# Reading a minibinder's interface with ribonuclease P protein

The starting design is a helical minibinder of 64 residues that rests its second, third and fourth helices against the ribonuclease P protein component from Gammaproteobacteria.

Target sequence: MTTEGFAKTSRLLNAKDYKQVFDNARLKVSTPELLFLAHPNQSDHARLGLVIAKKHVKLAVGRNRIKRVVRDSFRHHQSELAGLDIVVLARKGLATLDKQQLHHSCRQMWQQLQKRVEKQQRQAAQQRREANSCDQS

Starting binder: FPDMIRALEEAAENGGTVSEVLKQFPNDFEIFFERVIAEDYSDEVDRITDLLIYVLDKEMRAQQ

Structure prediction before any mutation:
Amino acid sequence: MTTEGFAKTSRLLNAKDYKQVFDNARLKVSTPELLFLAHPNQSDHARLGLVIAKKHVKLAVGRNRIKRVVRDSFRHHQSELAGLDIVVLARKGLATLDKQQLHHSCRQMWQQLQKRVEKQQRQAAQQRREANSCDQS
Amino acid sequence: FPDMIRALEEAAENGGTVSEVLKQFPNDFEIFFERVIAEDYSDEVDRITDLLIYVLDKEMRAQQ
Repeated sequence: MTTEGFAKTSRLLNAKDYKQVFDNARLKVSTPELLFLAHPNQSDHARLGLVIAKKHVKLAVGRNRIKRVVRDSFRHHQSELAGLDIVVLARKGLATLDKQQLHHSCRQMWQQLQKRVEKQQRQAAQQRREANSCDQS
Repeated sequence: FPDMIRALEEAAENGGTVSEVLKQFPNDFEIFFERVIAEDYSDEVDRITDLLIYVLDKEMRAQQ
């Protein structure tokens, strides 16, 4: 069992944490096999939650393999994902990916999330500048 | 979960959102997420998960 590599501070811990991500999932990124939902949190670190339906990955050993790969990939990118609560959902076809394919998909998805966050931050900053200049109406 | 599942099915067919259903059935979603955290993936939990993904996919397409 290799459970010691995923600290409690890196996990969504309760139903409230999950509900906040689903209720406020403004950042959505997907591949045919995975759906990532993200919500800005109020901390300076990232947290991860996983939803892997048995229907998509029937055997528990397969689900545990996927969780390990996703969590390991998350750990390697965790500083770059700071400030996000992220839920990863399994879609059809996830069980057909080997370890390298799954790592590659995760890496692409982390990078897409970062680009979406940067775009939203630029848009928010631009709207703030526009709001400040609206004093001259 | 039967009312929440029906609401998700309606959202899937008629273009609603997960957030709207979540706000309508907060206690049911709390129980659902508690089962997800406990890794209690029954047929019912799987059905709800599939509906969530389907509705979220439709939300993503509508935003494009």

Every structure and binding verdict here comes from computation, and none from experiment.

Binder Val18, Leu22, Phe33, Leu52 and Leu56 gather around target Phe22, while binder Asp46 hydrogen-bonds to the backbone of a target loop. Several acidic binder side chains meet positive charges on the target. Each step mutates the baseline, meaning the best binder so far.

## The target helix and its surroundings

Q: Step 1 puts isoleucine in place of Leu22 and alanine in place of Pro26. Is that positive, negative or null for predicted affinity?

A: Null, most likely, so the baseline stays. Isoleucine covers target Lys19, Phe22 and Asp23 as leucine does, and position 26 only grazes Lys19 either way.

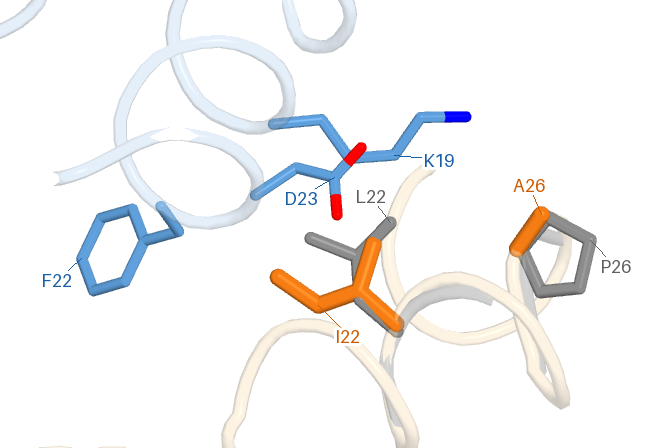
Isoleucine in place of Leu22 and alanine in place of Pro26, with old side chains gray, new ones orange, and target Lys19, Phe22 and Asp23 blue. Here and below, any dashes link polar atoms that lie close in one sampled model; the text goes by what most predictions agree on, which may be fewer bonds.

Q: Step 2 puts lysine in place of Ser19, serine in place of Leu52 and tryptophan in place of Met60. Is affinity likely to rise or fall?

A: It is predicted to fall. Lysine loses serine's hydrogen bonds to target Asp23, and the small Ser52 hardly reaches target Phe22. Tryptophan spreads over target Ala25 through Lys28, apparently without making up the difference.

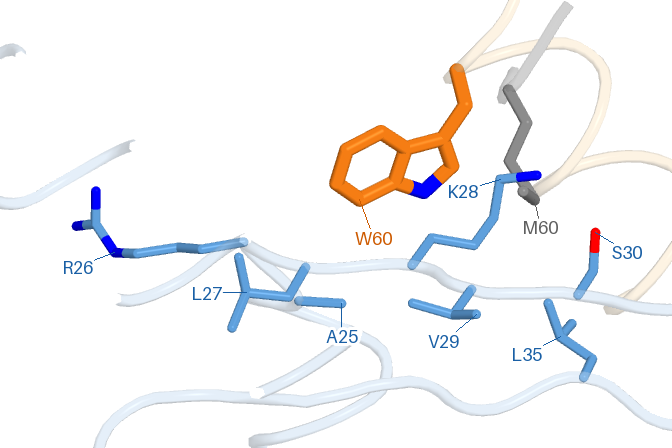
Tryptophan in place of Met60, near target Ala25, Arg26, Leu27 and Lys28.

Q: Any binding penalty in step 3, from leucine in place of Glu30, glutamate in place of Ile37 and proline in place of Asp46?

A: Yes, a predicted penalty. Leu30 and Glu37 broaden their contacts, but Pro46 gives up the hydrogen bonds to the backbone of target Lys54 and Lys55. Releasing that loop is a plausible cause.

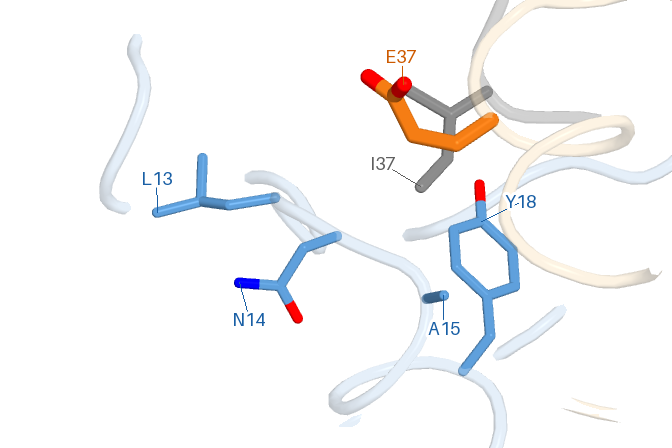
Glutamate in place of Ile37, near target Leu13, Asn14 and Tyr18.

Q: Step 4 puts isoleucine in place of Leu22, aspartate in place of Glu30 and valine in place of Thr49. Does this hurt binding?

A: No, it is predicted to help, and all three mutations enter the baseline. Asp30 adds a salt bridge to target Lys19, which also gains contacts with binder Pro26 and Phe29. Val49 offers target Val51 and Ala53 a methyl where threonine has a hydroxyl, probably a better nonpolar match. Ile22 stays against target Phe22 and Asp23. The individual contributions remain unresolved.

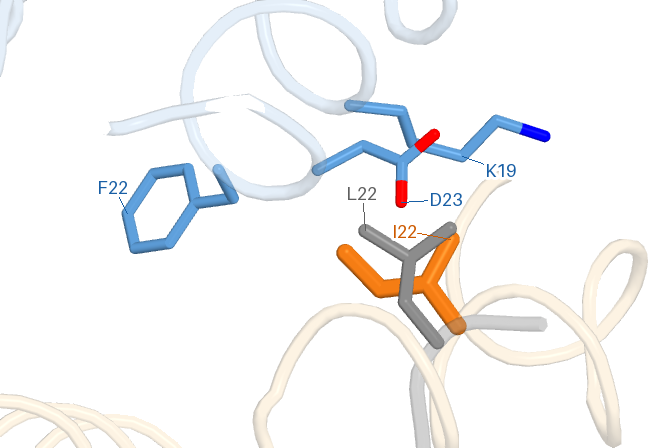
Isoleucine in place of Leu22, near target Lys19, Phe22 and Asp23.

Q: Is step 5, with histidine in place of Lys23 and glutamate in place of Asp50, harmful or helpful?

A: Helpful, by prediction, and both carry forward. Histidine hydrogen-bonds to target Asp23, which lysine scarcely meets. Glu50 keeps the salt bridge to target Lys55 but drops the hydrogen bond to target His56. The histidine bond may explain the gain, though it is not tested alone.

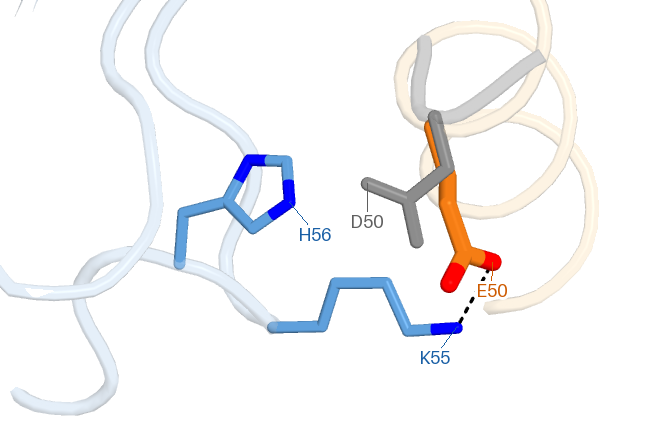
Glutamate in place of Asp50, near target Lys55 and His56.

## The aromatic patch and its charged rim

Q: How does step 6 rate for affinity, with isoleucine in place of Phe33 and aspartate in place of Met60: positive, negative or null?

A: Negative, the prediction says. Isoleucine retains target Ala15, Tyr18 and Phe22 but lacks the ring's reach to Lys19. The short, charged Asp60 loses methionine's packing against target Lys28 and Ser30. Either loss could matter.

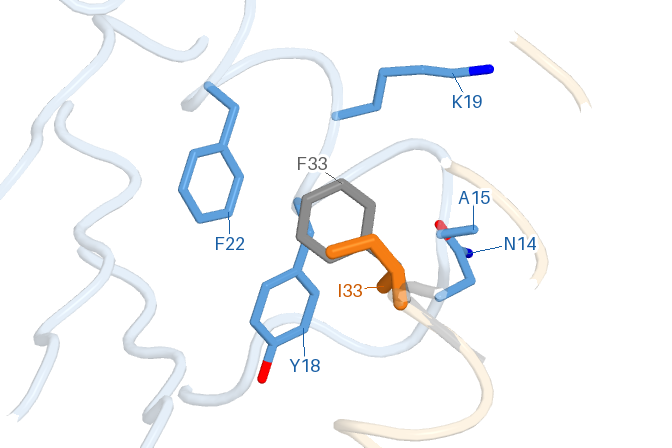
Isoleucine in place of Phe33, near target Ala15, Tyr18, Lys19 and Phe22.

Q: Step 7 puts lysine in place of Val18, leucine in place of Ile37 and methionine in place of Glu59. Should the binder gain or lose affinity?

A: It is expected to lose a great deal. Lys18 brings a charge near target Phe22 while barely contacting it, Leu37 shifts from target Tyr18 toward Leu13, and Met59 cannot form the salt bridge to target Lys28. Both packing and charge pairing seem to suffer.

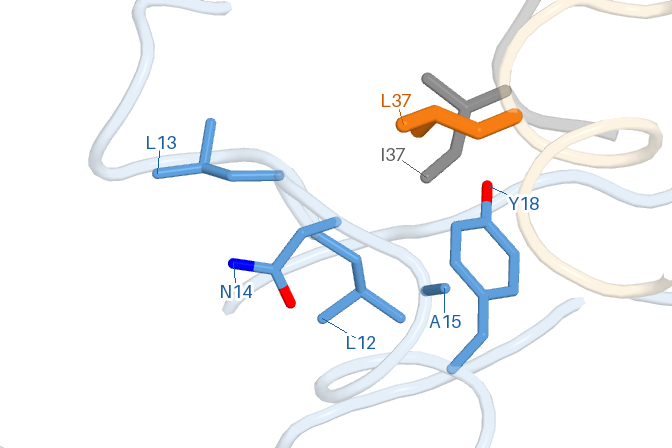
Leucine in place of Ile37, near target Leu13, Asn14 and Tyr18.

Q: Does step 8 carry a binding penalty, with glutamate in place of Phe33 and lysine in place of Asp57?

A: Yes, a computed penalty. Glu33 sets a carboxylate against target Tyr18 and Phe22, where shedding water is probably costly. Lys57 finds a hydrogen bond to target Ser30, but turns the salt bridge with target Arg91 into a meeting of like charges.

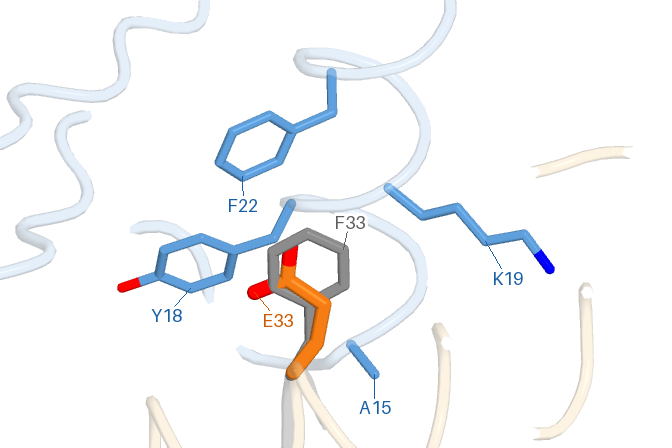
Glutamate in place of Phe33, near target Ala15, Tyr18 and Phe22.

Q: In step 9, do methionine in place of Leu56 and glutamate in place of Asp57 hurt binding?

A: No, predicted binding is essentially unchanged, and neither is kept. Methionine still lies against target Phe22 and Leu37, and glutamate still pairs with target Arg91. Preserving the chemistry seems sufficient, even though binder Glu59 loses its bridge to target Lys28.

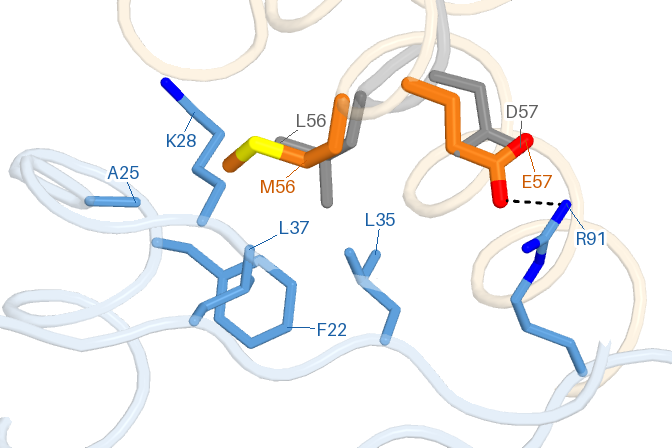
Methionine in place of Leu56 and glutamate in place of Asp57, near target Phe22, Lys28, Leu37 and Arg91.

Q: Step 10 puts tyrosine in place of Phe29 and leucine in place of Glu59. Harmful or helpful?

A: Very harmful, as modelled. Tyrosine stays on target Lys19, but the backbone of binder Pro26 loses its hydrogen bond there. Leu59 removes the acid beside target Lys28. Since step 9 loses that bridge without a net cost, the bridge alone may not explain so large a drop.

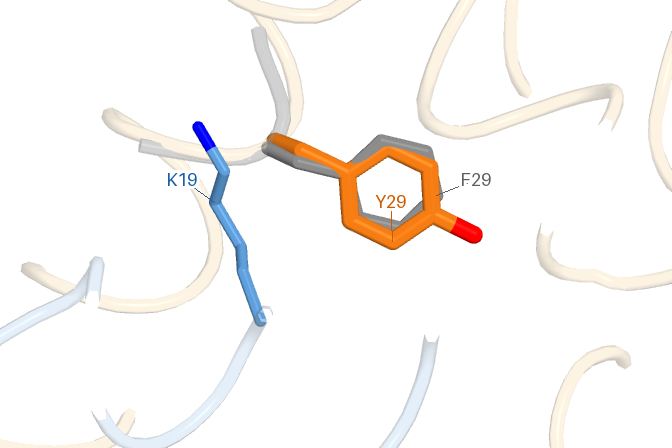
Tyrosine in place of Phe29, near target Lys19.

Q: Would you rate step 11, histidine in place of Phe33 and arginine in place of Glu50, positive, negative or null for affinity?

A: Strongly negative, by prediction. Histidine touches the same target residues as phenylalanine, but with a smaller, more polar ring. Arg50 replaces the salt bridge to target Lys55 with a positive side chain lying against it. Both are plausible chemical mismatches.

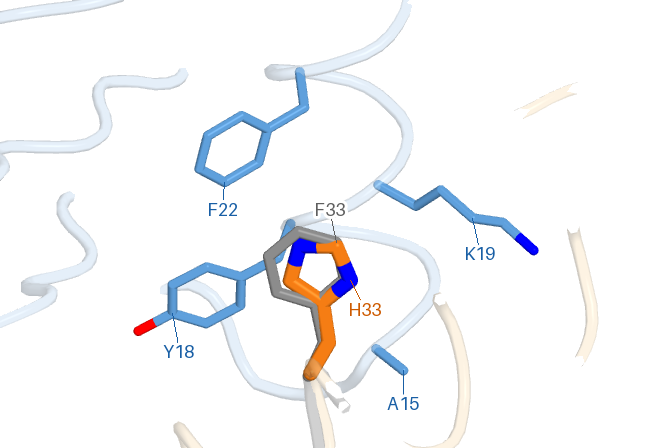
Histidine in place of Phe33, near target Ala15, Tyr18, Lys19 and Phe22.

## The strand face and the lysine-rich loop

Q: Step 12 puts glutamate in place of Asp46, phenylalanine in place of Leu56 and glutamate in place of Gln63. Is affinity likely gained or lost?

A: Likely neither; predicted affinity holds, and the baseline stays. Glu46 and Phe56 keep their predecessors' contacts, and Glu63 adds a salt bridge to target Lys28. Losses elsewhere, including binder Tyr41's backbone hydrogen bond to target Lys54, may offset any benefit.

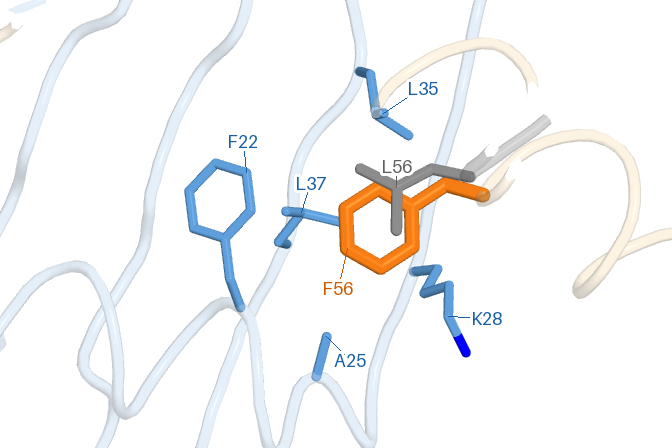
Phenylalanine in place of Leu56, near target Phe22, Lys28, Leu35 and Leu37.

Q: Any binding penalty in step 13, from asparagine in place of Asp40 and phenylalanine in place of Leu56?

A: None; it is a predicted bonus, and both join the baseline. The contacts do not show why: position 40 has no lasting target partner, and position 56 still meets target Phe22, Lys28, Leu35 and Leu37. The larger ring may fill that hydrophobic site better, but an indirect effect of Asn40 remains possible.

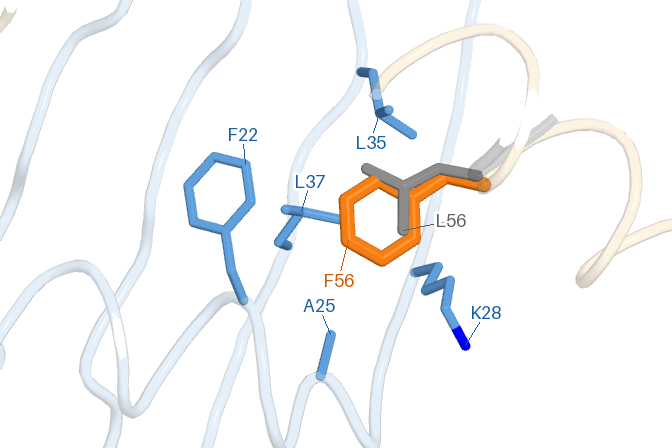
Phenylalanine in place of Leu56, amid target Phe22, Ala25, Lys28, Leu35 and Leu37.

Q: Does step 14 hurt binding, with tyrosine in place of Phe33 and leucine in place of Glu50?

A: Yes, it hurts modelled binding. In this baseline Glu50 bridges target Lys55 and Lys92, whereas leucine merely rests against Lys55 and His56. Tyrosine preserves the ring's contacts, but binder Pro26 and Phe29 let go of target Lys19, so either site may contribute.

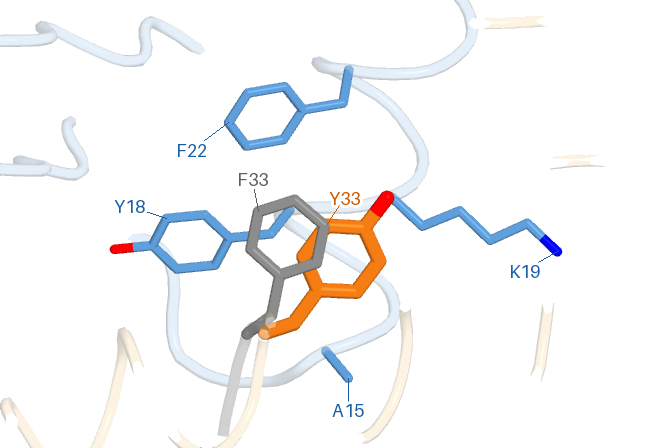
Tyrosine in place of Phe33, near target Ala15, Tyr18, Lys19 and Phe22.

Q: Step 15 puts aspartate in place of Glu39 and alanine in place of Glu50. Is the pair harmful or helpful?

A: Harmful, the prediction suggests. Asp39 packs less against target Lys67 but keeps that salt bridge and adds one to target Arg63. Ala50 loses hold of the target altogether. As in steps 11 and 14, removing the acid at position 50 accompanies a decline, which suggests that its charge matters.

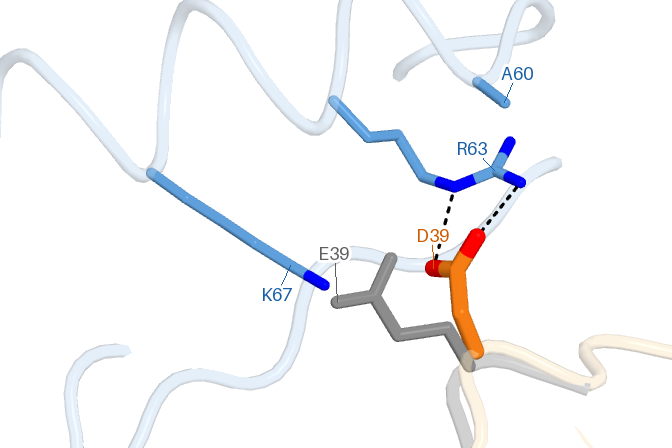
Aspartate in place of Glu39, near target Arg63 and Lys67.

Q: Is step 16, glutamate in place of Asp46 and glutamate in place of Leu52, positive, negative or null for predicted affinity?

A: Negative, most likely. Glu46 maintains the hydrogen bonds to the backbone of target Lys54 and Lys55, as in the neutral step 12. Suspicion therefore falls more on Glu52, which presses a charged side chain against target Phe22 where leucine supplies hydrocarbon.

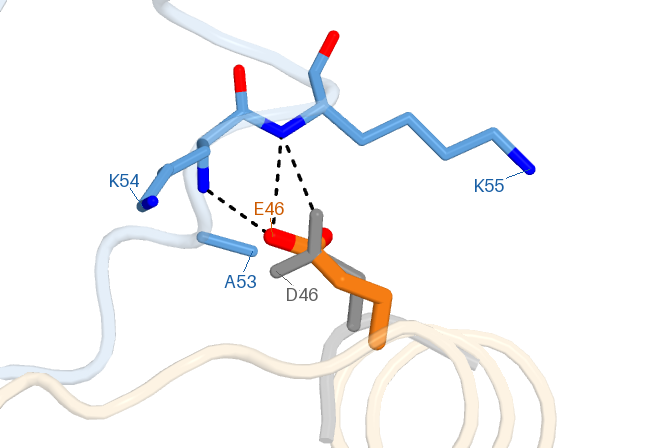
Glutamate in place of Asp46, near target Ala53, Lys54 and Lys55.

## The binder helices around target Phe22

Q: Step 17 puts asparagine in place of Ser19 and proline in place of Phe56. Is this variant likely to gain or lose affinity?

A: It is predicted to lose heavily. Proline keeps target Lys28 but abandons Phe22, Leu35 and Leu37, and its lack of a backbone amide hydrogen may disturb the fourth helix. Asn19 also loses serine's hydrogen bond to target Asp23.

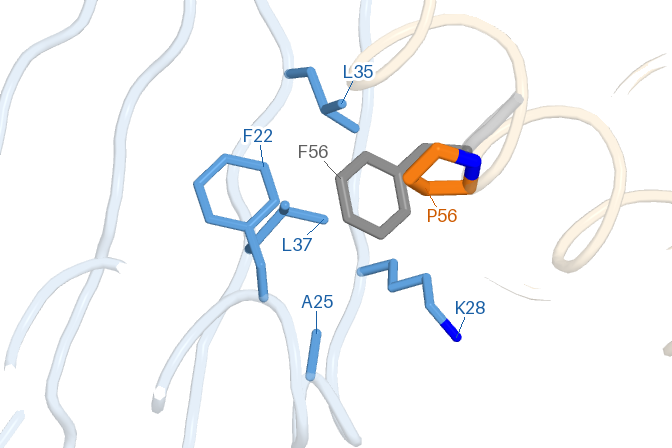
Proline in place of Phe56, near target Phe22, Lys28, Leu35 and Leu37.

Q: Any binding penalty in step 18, from tyrosine in place of Ile22, tyrosine in place of His23 and phenylalanine in place of Pro26?

A: Yes, a large predicted penalty. Tyr23 retains the hydrogen bond to target Asp23, but Tyr22 no longer meets target Phe22, and position 26 loses its backbone hydrogen bond to target Lys19. The bulky rings may fit poorly together here.

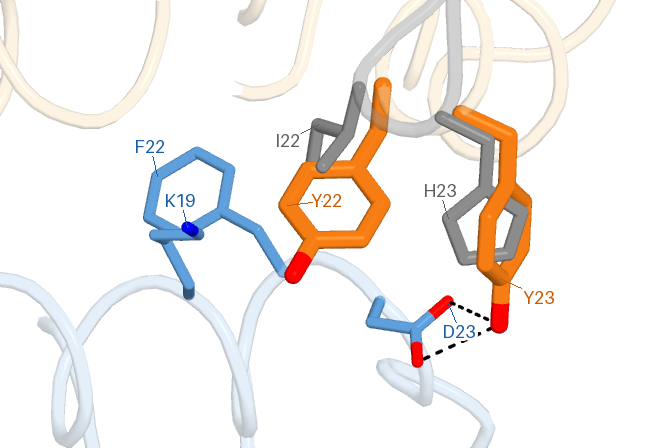
Tyrosines in place of Ile22 and His23, near target Lys19, Phe22 and Asp23.

Q: In step 19, do proline in place of Val49 and leucine in place of Phe56 hurt binding?

A: Yes, predicted binding suffers greatly. Pro49 still contacts target Val51 and Ala53, and Leu56 gives up only target Lys28, so the contacts hardly explain the size of the drop. Leucine serves in earlier baselines, making helix strain from proline the likelier cause.

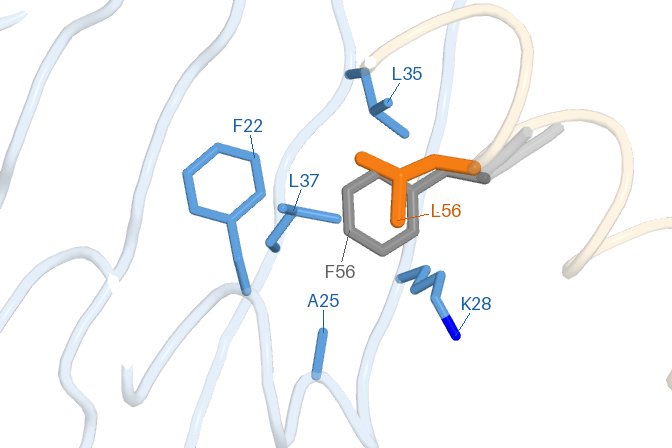
Leucine in place of Phe56, near target Phe22, Lys28, Leu35 and Leu37.

## The whole interface

The best design is the baseline from step 13, predicted to bind far better than the start. It carries Ile22, Asp30 and Val49 from step 4, His23 and Glu50 from step 5, and Asn40 and Phe56 from step 13.

Final binder: FPDMIRALEEAAENGGTVSEVIHQFPNDFDIFFERVIAENYSDEVDRIVELLIYVFDKEMRAQQ

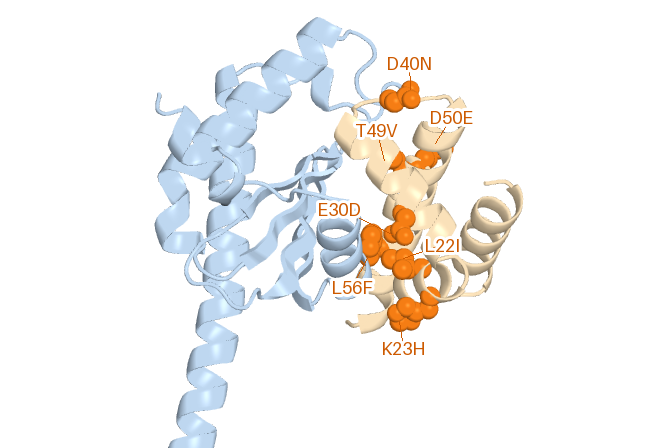
The final complex, with the target pale blue, the binder pale orange, and side chains that differ from the start as orange spheres.

Because mutations arrive in groups, preferences at single positions are inferences. The predictions favor a hydrophobic center, with binder Ile22, Phe33, Leu52 and Phe56 enclosing target Phe22. Binder Ile37 extends this surface to target Tyr18, while binder Val49 and Ile53 cover the target's strands.

Around that center they favor acids facing the target's positive charges: binder Asp30 at Lys19, Glu39 at Lys67, Glu50 at Lys55 and Lys92, Asp57 at Arg91, and Glu59 at Lys28. They also favor hydrogen bonds from binder Ser19 and His23 to target Asp23, and an acid at binder position 46 to hold the backbone of target Lys54 and Lys55.

The predictions argue against polar or charged replacements at binder positions 18, 33 and 52, removing the acids at 50, 57 and 59, crowding 22, 23 and 26 with large rings, and placing proline at 46, 49 or 56 in the fourth helix.